A binder for this site on a bacterial SnoaL-like protein faced a mixed chemical problem. The surface consisted largely of β-strands, with aliphatic and aromatic side chains to be covered, backbone groups available for hydrogen bonding, and charged residues that would be costly to bury without a partner.

The target sequence was: MIRPFNARMKAPLKPAIRNVYADGDTVIVFFDARGIARDGKPYVNTYAWFLDMRDDRIIRASAFFDSVAFNDFWTRVTPSE

The starting antibody Fv was: VH: EVQLVESGGGLVKPGGSLRLSCAASGFTISDNYINWVRQAPGKGLEWVGRIPSYLSEEPTDYAAPVKGRFTISRDDSKNTLYLQMNSLKSEDTAVYYCTTLIFDIEKLRLIPYWGQGTLVTVSS VL: QSVLTQPPSVSGAPGQRVTISCTGSSSNIGKGDSVYWYQQLPGTAPKLIIYGNKKRPSGVPDRFSASKSGPSASLAITGLQAEDEADYYCQSYDDSLDDPRVFGTGTKVTVL

Structure prediction before any mutation:
């Protein structure tokens, strides 16, 4: 997922943290994000990244985001080779 | 590299006005949620307000004691945040800080930045 | 504005362990909102030492640790050193308030 995502980007995703939450060993980063797709149009989304922590290490990362914005970007933009 | 520098503090009479500046370098202010936090002499920290990133639909938000008197704004061309303080009271005497938390998405790290603070004294 | 309650001071000898409590309510810490901890050395801006209830930013020694249980959080400093003498603040969010950010009352740590 990360490499196919980056292959569609002209400028990388820049996050802006709204809030950070936590429950037990899980840290949740809630952020707005904007990048520039290869077609020159912005990709804008809002993410919640769930970072499962153990001994100061991230052992798993899960993302929740707007699938309408993602699918528009994903289907509109051809990845670079 | 990343730096926040507050300025504009000083002595002002009750009922007066003052505008604080928070100049940023090493990152773009409009891309981030930025907070003002204050600390009265010898007292603890108190949140003042927050301006969202330009991408957010959320309004600028303020603590109850300052709502209606203080306004947060930014000038993107100068990469500078402002706190306009009106109808100042002695209770507003404090060191004022701007602060932000940046997500390094590649390293999955949260990086805090604080300015050095600027002192506002409201006294007759 | 709601505040999180901390003891005004704690003290310990070098090498000892000290703990700082931070007591909130069901509308902030007890609701599952994250807790931050700040260290403020005399005459300086606060420094973030804990976020996400227990995570240390890069450069913060592992002798600082934190936990959260119900409406309360705790910061622990083991192997206490003279440089740890500072004021410490907890912070959380309160979903029941117009101003969602709340700080603790602050705790002065004294190294004997």
């Amino acid at each position: 997922m990360i490499r196919p995502f980056n292959a569609r980007m002209k400028a990388p995703l820049k996050p802006a943290i709204r809030n950070v939450y936590a429950d037990g060993d899980t840290v949740i980063v809630f952020f707005d994000a904007r990048g520039i797709a290869r077609d020159g149009k912005p990709y804008v989304n809002t993410y919640a990244w769930f970072l499962d922590m153990r001994d100061d290490r991230i052992i798993r990362a899960s993302a929740f985001f707007d699938s309408v914005a993602f699918n528009d970007f994903w289907t509109r933009v051809t990845p670079s080779e | 590299e990343v730096q926040l520098v507050e300025s504009g503090g000083g002595l002002v009479k009750p009922g007066g006005s003052l505008r604080l500046s928070c100049a940023a370098s090493g990152f773009t202010i409009s891309d981030n949620y930025i907070n003002w936090v204050r600390q009265a002499p010898g007292k603890g920290l108190e949140w003042v307000g927050r301006i969202p990133s330009y991408l957010s639909e959320e309004p600028t938000d303020y603590a109850a004691p300052v709502k209606g008197r203080f306004t947060i704004s930014r000038d993107d061309s100068k990469n500078t945040l402002y706190l306009q303080m009106n109808s100042l009271k002695s209770e507003d005497t404090a060191v004022y800080y701007c602060t932000t938390l940046i997500f390094d998405i590649e390293k999955l790290r949260l990086i805090p930045y604080w300015g050095q603070g600027t002192l506002v004294t409201v006294s007759s | 504005q709601s505040v999180l309650t901390q003891p005004p001071s704690v003290s310990g000898a070098p090498g000892q362990r000290v703990t700082i409590s931070c007591t909130g309510s069901s509308s902030n810490i007890g609701k599952g909102d994250s807790v931050y901890w700040y260290q403020q050395l005399p005459g300086t801006a606060p420094k973030l030492i804990i976020y996400g209830n227990k995570k240390r930013p890069s450069g913060v020694p592992d002798r600082f640790s934190a936990s959260k249980s119900g409406p309360s959080a705790s910061l622990a400093i083991t192997g206490l050193q003279a440089e740890d003498e500072a004021d410490y603040y907890c912070q959380s969010y309160d979903d029941s308030l117009d101003d969602p950010r709340v700080f603790g009352t602050g705790t002065k740590v004294t190294v004997l």

All the structures and effects described here were computational predictions, evaluated at the binding interface, and none was measured. Residues are numbered sequentially along each chain, without an antibody numbering scheme, and those of the antibody are labelled heavy or light.

In the starting model, heavy F103, I105, L108 and L110 of CDR-H3 covered a hydrophobic patch that included target I17, V20, V29, F31 and W49. Heavy Y33, R50 and E58 gathered around target R18, while the light chain lay along target V20 to A22 and reached the loop aspartates D25 and D56. Each candidate was built on the working design, the best found up to that point, and compared with it.

The first candidate carried light G32->L in CDR-L1, where the glycine had only grazed target A22. The model indicated a stronger interface, and this became the working design. The leucine made no persistent contact with the target, so direct packing did not explain the gain. Replacing a flexible glycine may have narrowed the range of shapes open to the loop.

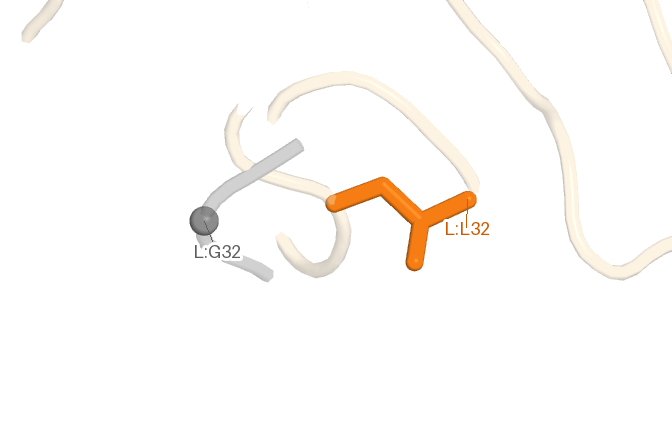
Light G32->L, with no target residue near enough to be drawn; close-ups show the old side chain in gray, the new one in orange and target residues in blue. Dashes in these pictures mark polar contacts in a single prediction; the description keeps to bonds found in a majority of the models.

Light N53->W enlarged a CDR-L2 residue that had been in marginal contact with target A22. Engineered into the working design, it loosened predicted binding and was set aside. The indole packed against target G24, but neighbouring light K54 lost its packing on target D25. The bulky ring probably gained its contact at the expense of the existing fit against this acidic loop.

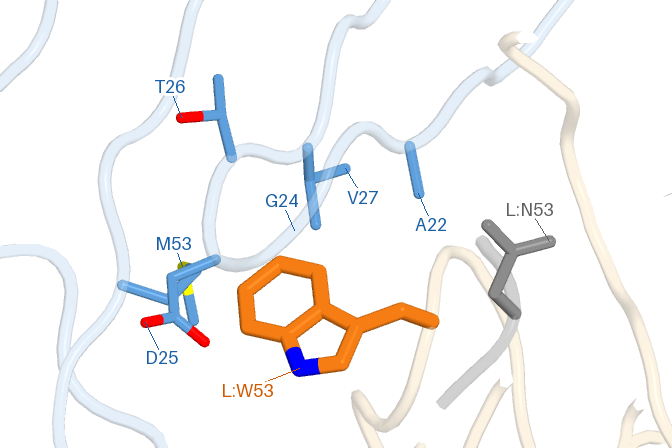
Light N53->W with target A22, G24, D25, T26, V27 and M53.

The next candidate combined light Y51->W with light R56->H. The framework tyrosine had rested on target V20 and V27, and the arginine had formed a salt bridge with target D56. The pair was expected to weaken binding and was not kept. Tryptophan covered the same two valines, histidine found no stable partner, and light K54 again lost its packing on target D25. Histidine is shorter than arginine and mostly neutral, so the missing salt bridge was a plausible cause, though the two substitutions were not separated.

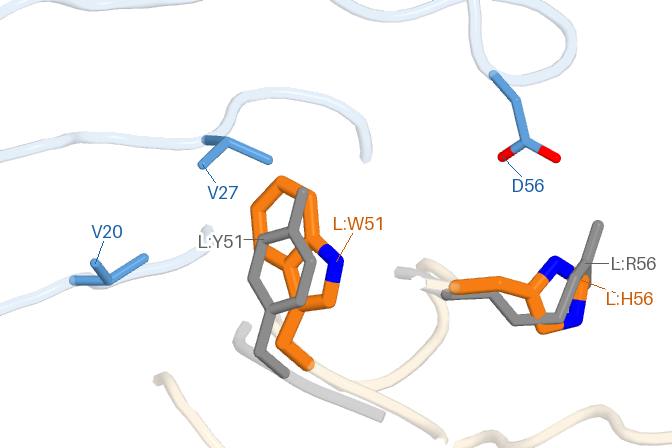
Light Y51->W and R56->H with target V20, V27 and D56.

Heavy S56->R was paired with heavy I105->F. The serine, in CDR-H2, had brushed target D32, while the isoleucine had packed against target P15, F31 and W49. In the prediction the combination seemed to hurt badly, and it was dropped. No reliable bound arrangement emerged, so new contacts could not be assigned. Both replacements were larger than the originals, and crowding at either site was possible.

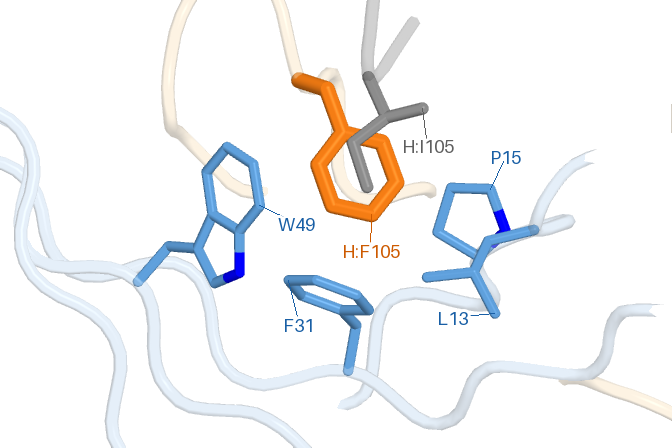
Heavy I105->F, laid onto the earlier design's pose, with target L13, P15, F31 and W49.

Heavy R50->L replaced a CDR-H2 arginine that had donated a hydrogen bond to the backbone of target R18. According to the model the interface weakened, and the arginine stayed. Leucine made no lasting contact, although heavy Y54 gained packing on target R34. The lost hydrogen bond may have contributed, as may the placement of a purely nonpolar side chain in polar surroundings.

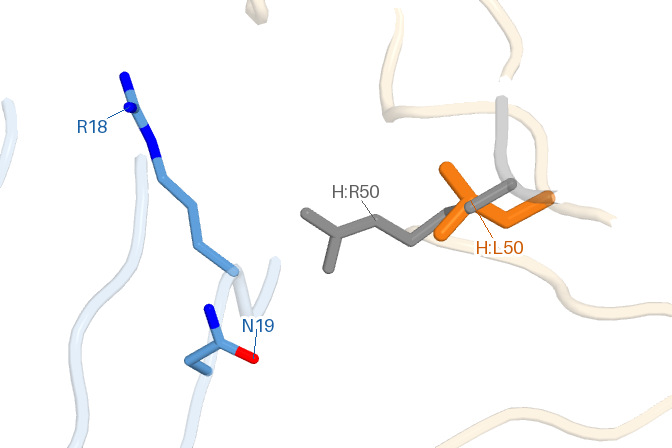
Heavy R50->L with target R18 and N19.

Heavy R50->Q exchanged the same backbone-binding arginine for a neutral amide, alongside light K55->E, whose lysine had lain against target M53. Introduced together, they loosened predicted binding and were discarded. Glutamine did not engage the target, and target R18 lost both its hydrogen bond from heavy Y33 and its salt bridge with heavy E58. The new glutamate still packed on target M53 but brought negative charge close to target D56. Repulsion there was a reasonable suspect, although this candidate could not apportion the loss.

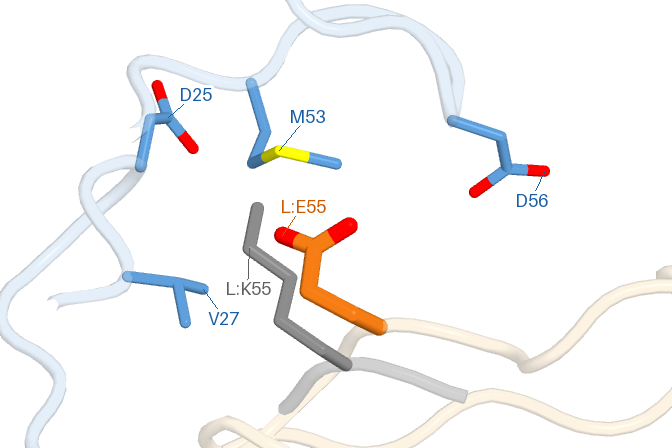
Light K55->E with target D25, V27, M53 and D56.

Heavy I102->W altered a CDR-H3 position that had made only glancing contact with target I17. Binding was expected to be about the same, and the working design was retained. The tryptophan merely skimmed target P15 and I17, while heavy L108 picked up target L51. This position apparently lay at the margin of the hydrophobic patch, where a large ring could be accommodated without burying much of the target.

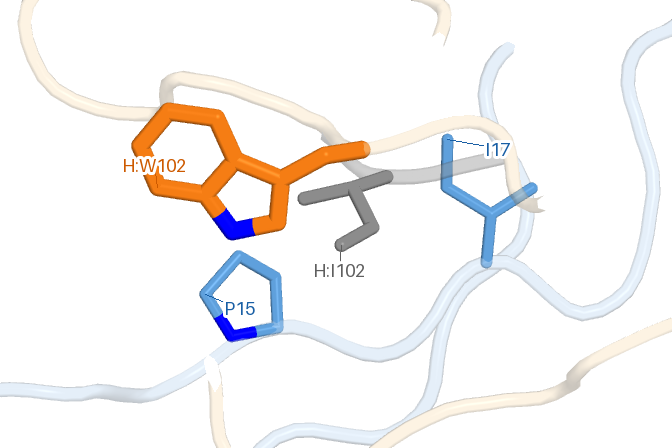
Heavy I102->W with target P15 and I17.

Heavy Y33->E was combined with heavy S56->T. The CDR-H1 tyrosine had packed along target A16, I17 and R18 and hydrogen-bonded to target R18 and D32, the aspartate that the serine also brushed. The change appeared to do severe harm to the modelled interface and was not adopted. The complex could not be placed with confidence. Exchanging a well-connected ring for a carboxylate near an aspartate offered one explanation, but both candidates that altered heavy S56 had now lost a dependable pose, so the threonine could not be cleared.

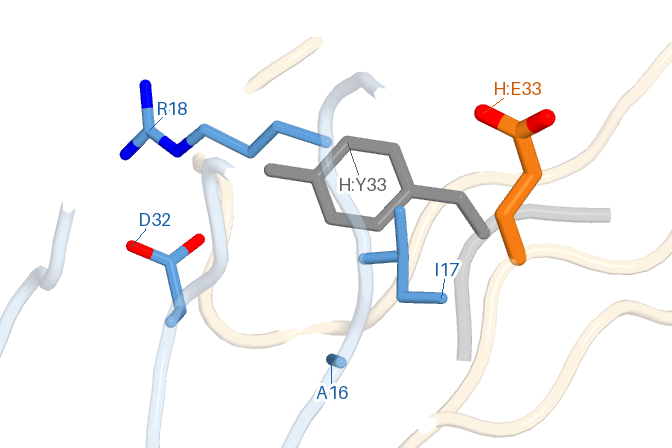
Heavy Y33->E with target A16, I17, R18 and D32.

Heavy Y33->D, made alone, removed the same ring and its hydrogen bonds to target R18 and D32. The model reported a weaker interface, and the tyrosine was kept. Aspartate scarcely reached target I17, and heavy R50 and E58 both lost their hold on target R18. Within CDR-H3, heavy F103 took over target W49 from heavy I105, and heavy L108 gained target L51. The tyrosine therefore seemed to supply a broad packing surface and to support the polar contacts around it, neither of which a short acid could do.

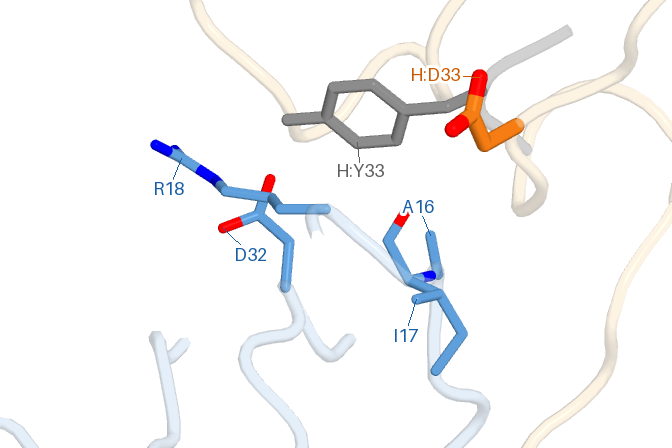
Heavy Y33->D with target A16, I17, R18 and D32.

Another candidate joined heavy Y33->T, at that strand-covering tyrosine, to light Y36->G, at a CDR-L1 tyrosine that had lightly touched target V20. Built into the working design, the pair reduced predicted affinity and was rejected. Threonine hydrogen-bonded to the backbone of target I17, but the ring's packing was gone, as was the bond from heavy R50 to target R18. Glycine made no steady contact. A new hydrogen bond was apparently too little return for two aromatic rings, whose separate contributions remained unknown.

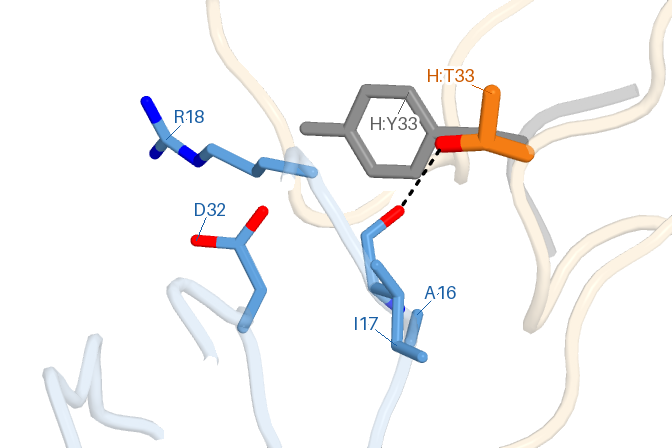
Heavy Y33->T with target A16, I17, R18 and D32.

Light G52->S added a small side chain in CDR-L2, where the glycine had just reached target A22. The expectation from the model was weaker binding, so the glycine remained. Serine packed against target V27, and heavy F103 gained target W49, leaving the loss unexplained by contacts. A hydroxyl beside a valine may have been poorly solvated, or the loop may have needed a backbone conformation that glycine adopts more easily.

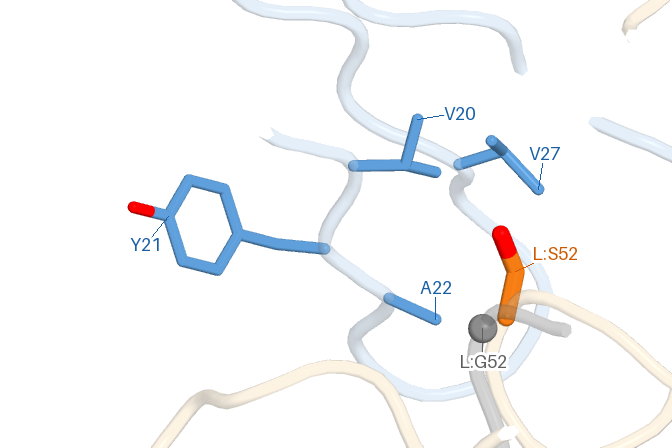
Light G52->S with target V20, Y21, A22 and V27.

Heavy N32->Q and heavy I105->L were both conservative substitutions. The CDR-H1 asparagine had skirted target P15 and A16, and the isoleucine had sat against target P15, F31 and W49. Together they seemed to help predicted binding, and both entered the working design. Glutamine, longer by one methylene, formed a hydrogen bond to the backbone of target P15. Leucine kept the isoleucine's partners and added target L13, while heavy F103 gained target W49 and heavy L55 lost target V44. Better reach at either position could have accounted for the improvement.

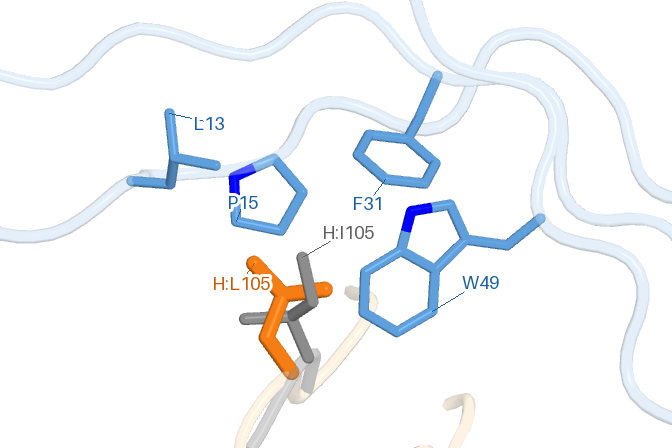
Heavy I105->L with target L13, P15, F31 and W49.

Heavy L105->S then replaced the leucine that spanned target L13, P15, F31 and W49. The modelled interface weakened, and leucine was retained. Serine made only faint contact with target P15 and W49. A new salt bridge from heavy D31 to target K14 and the return of heavy L55 to target V44 did not make up the difference, which suggested that covering this nonpolar patch was worth more.

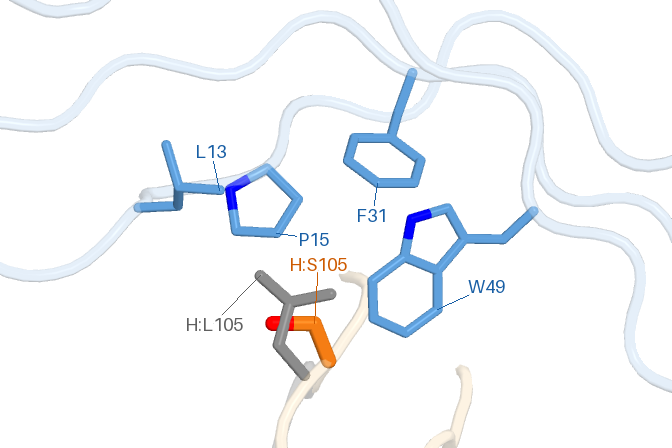
Heavy L105->S with target L13, P15, F31 and W49.

Heavy L105->I restored the original isomer at that patch and was accompanied by light Y36->T, at the tyrosine bordering target V20. Placed in the working design, they loosened computed binding and were not carried forward. Isoleucine held target F31 and W49 but not L13 or P15, threonine had no steady partner, and the salt bridge from heavy D31 to target K14 appeared again. Leucine, which branches farther from the backbone, probably suited the patch better, but removal of the light-chain tyrosine could also have been responsible.

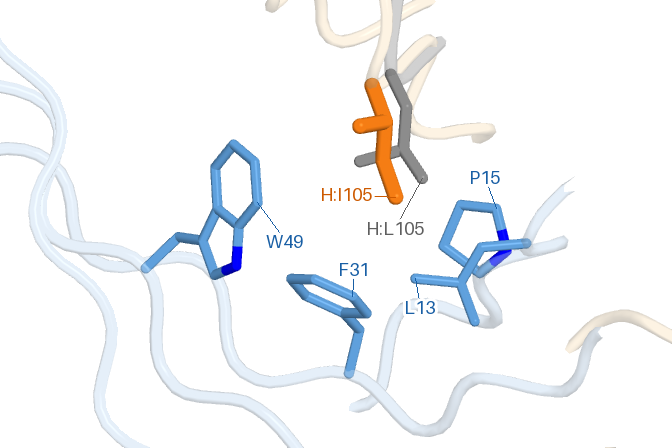
Heavy L105->I with target L13, P15, F31 and W49.

Heavy R50->Q, at the arginine bonded to the backbone of target R18, was next paired with light D33->N. This CDR-L1 aspartate had packed on target A22 and shared a backbone hydrogen bond with it, but had also sat near the like charge of target D23. The pair was predicted to strengthen binding and became the working design. Asparagine packed on target Y21, as light L32 now did, while glutamine again made no stable contact. Heavy L108 moved from target W49 to L51, heavy Y33 lost its hydrogen bond to target D32, and heavy E58 lost its salt bridge to target R18. Relief of repulsion near target D23 was a likely benefit, although neither substitution was tested alone. The result also showed that the arginine's hydrogen bond was dispensable in this setting.

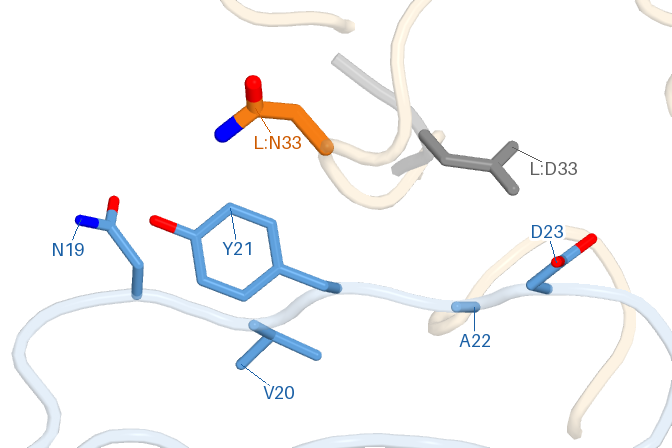
Light D33->N with target N19, V20, Y21, A22 and D23.

That candidate was the best overall. It carried heavy N32->Q, R50->Q and I105->L with light G32->L and D33->N, and its confidently modelled interface was predicted to be far better than that of the starting design.

The final sequence was: VH: EVQLVESGGGLVKPGGSLRLSCAASGFTISDQYINWVRQAPGKGLEWVGQIPSYLSEEPTDYAAPVKGRFTISRDDSKNTLYLQMNSLKSEDTAVYYCTTLIFDLEKLRLIPYWGQGTLVTVSS VL: QSVLTQPPSVSGAPGQRVTISCTGSSSNIGKLNSVYWYQQLPGTAPKLIIYGNKKRPSGVPDRFSASKSGPSASLAITGLQAEDEADYYCQSYDDSLDDPRVFGTGTKVTVL

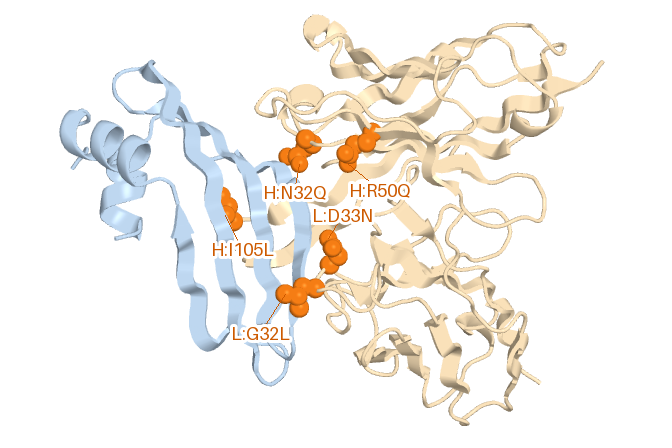
The whole final complex, with the target in pale blue, the binder in pale orange and the side chains that differ from the start as orange spheres.

The predictions favored a hydrophobic CDR-H3 at the center of this interface, with heavy L101, F103, L105, L108 and L110 covering target L13, P15, I17, V20, V29, F31, W49, L51 and I58. Leucine was the preferred side chain at heavy 105, and tyrosine at heavy 33, where it lay along target A16 to R18. Beside them, heavy Q32 reached the backbone of target P15, and heavy Y54 and L55 enclosed target R34. In the light chain, the favored arrangement placed neutral L32, N33 and S34 along target V20 to D23, with backbone hydrogen bonds to V20 and A22. Basic light K54 and R56 paired with target D25 and D56, and light K55 rested on target M53.

The same predictions argued against small polar residues at heavy 33 or 105, leucine at heavy 50, added bulk at light 52 or 53, and acidic side chains near the target's aspartates. The evidence on acids came largely from paired substitutions, as did the reasons for caution about altering heavy S56 or light Y36. Overall, the site was predicted to prefer closely fitted nonpolar side chains on its strands and neutral or positive groups beside its acidic loops.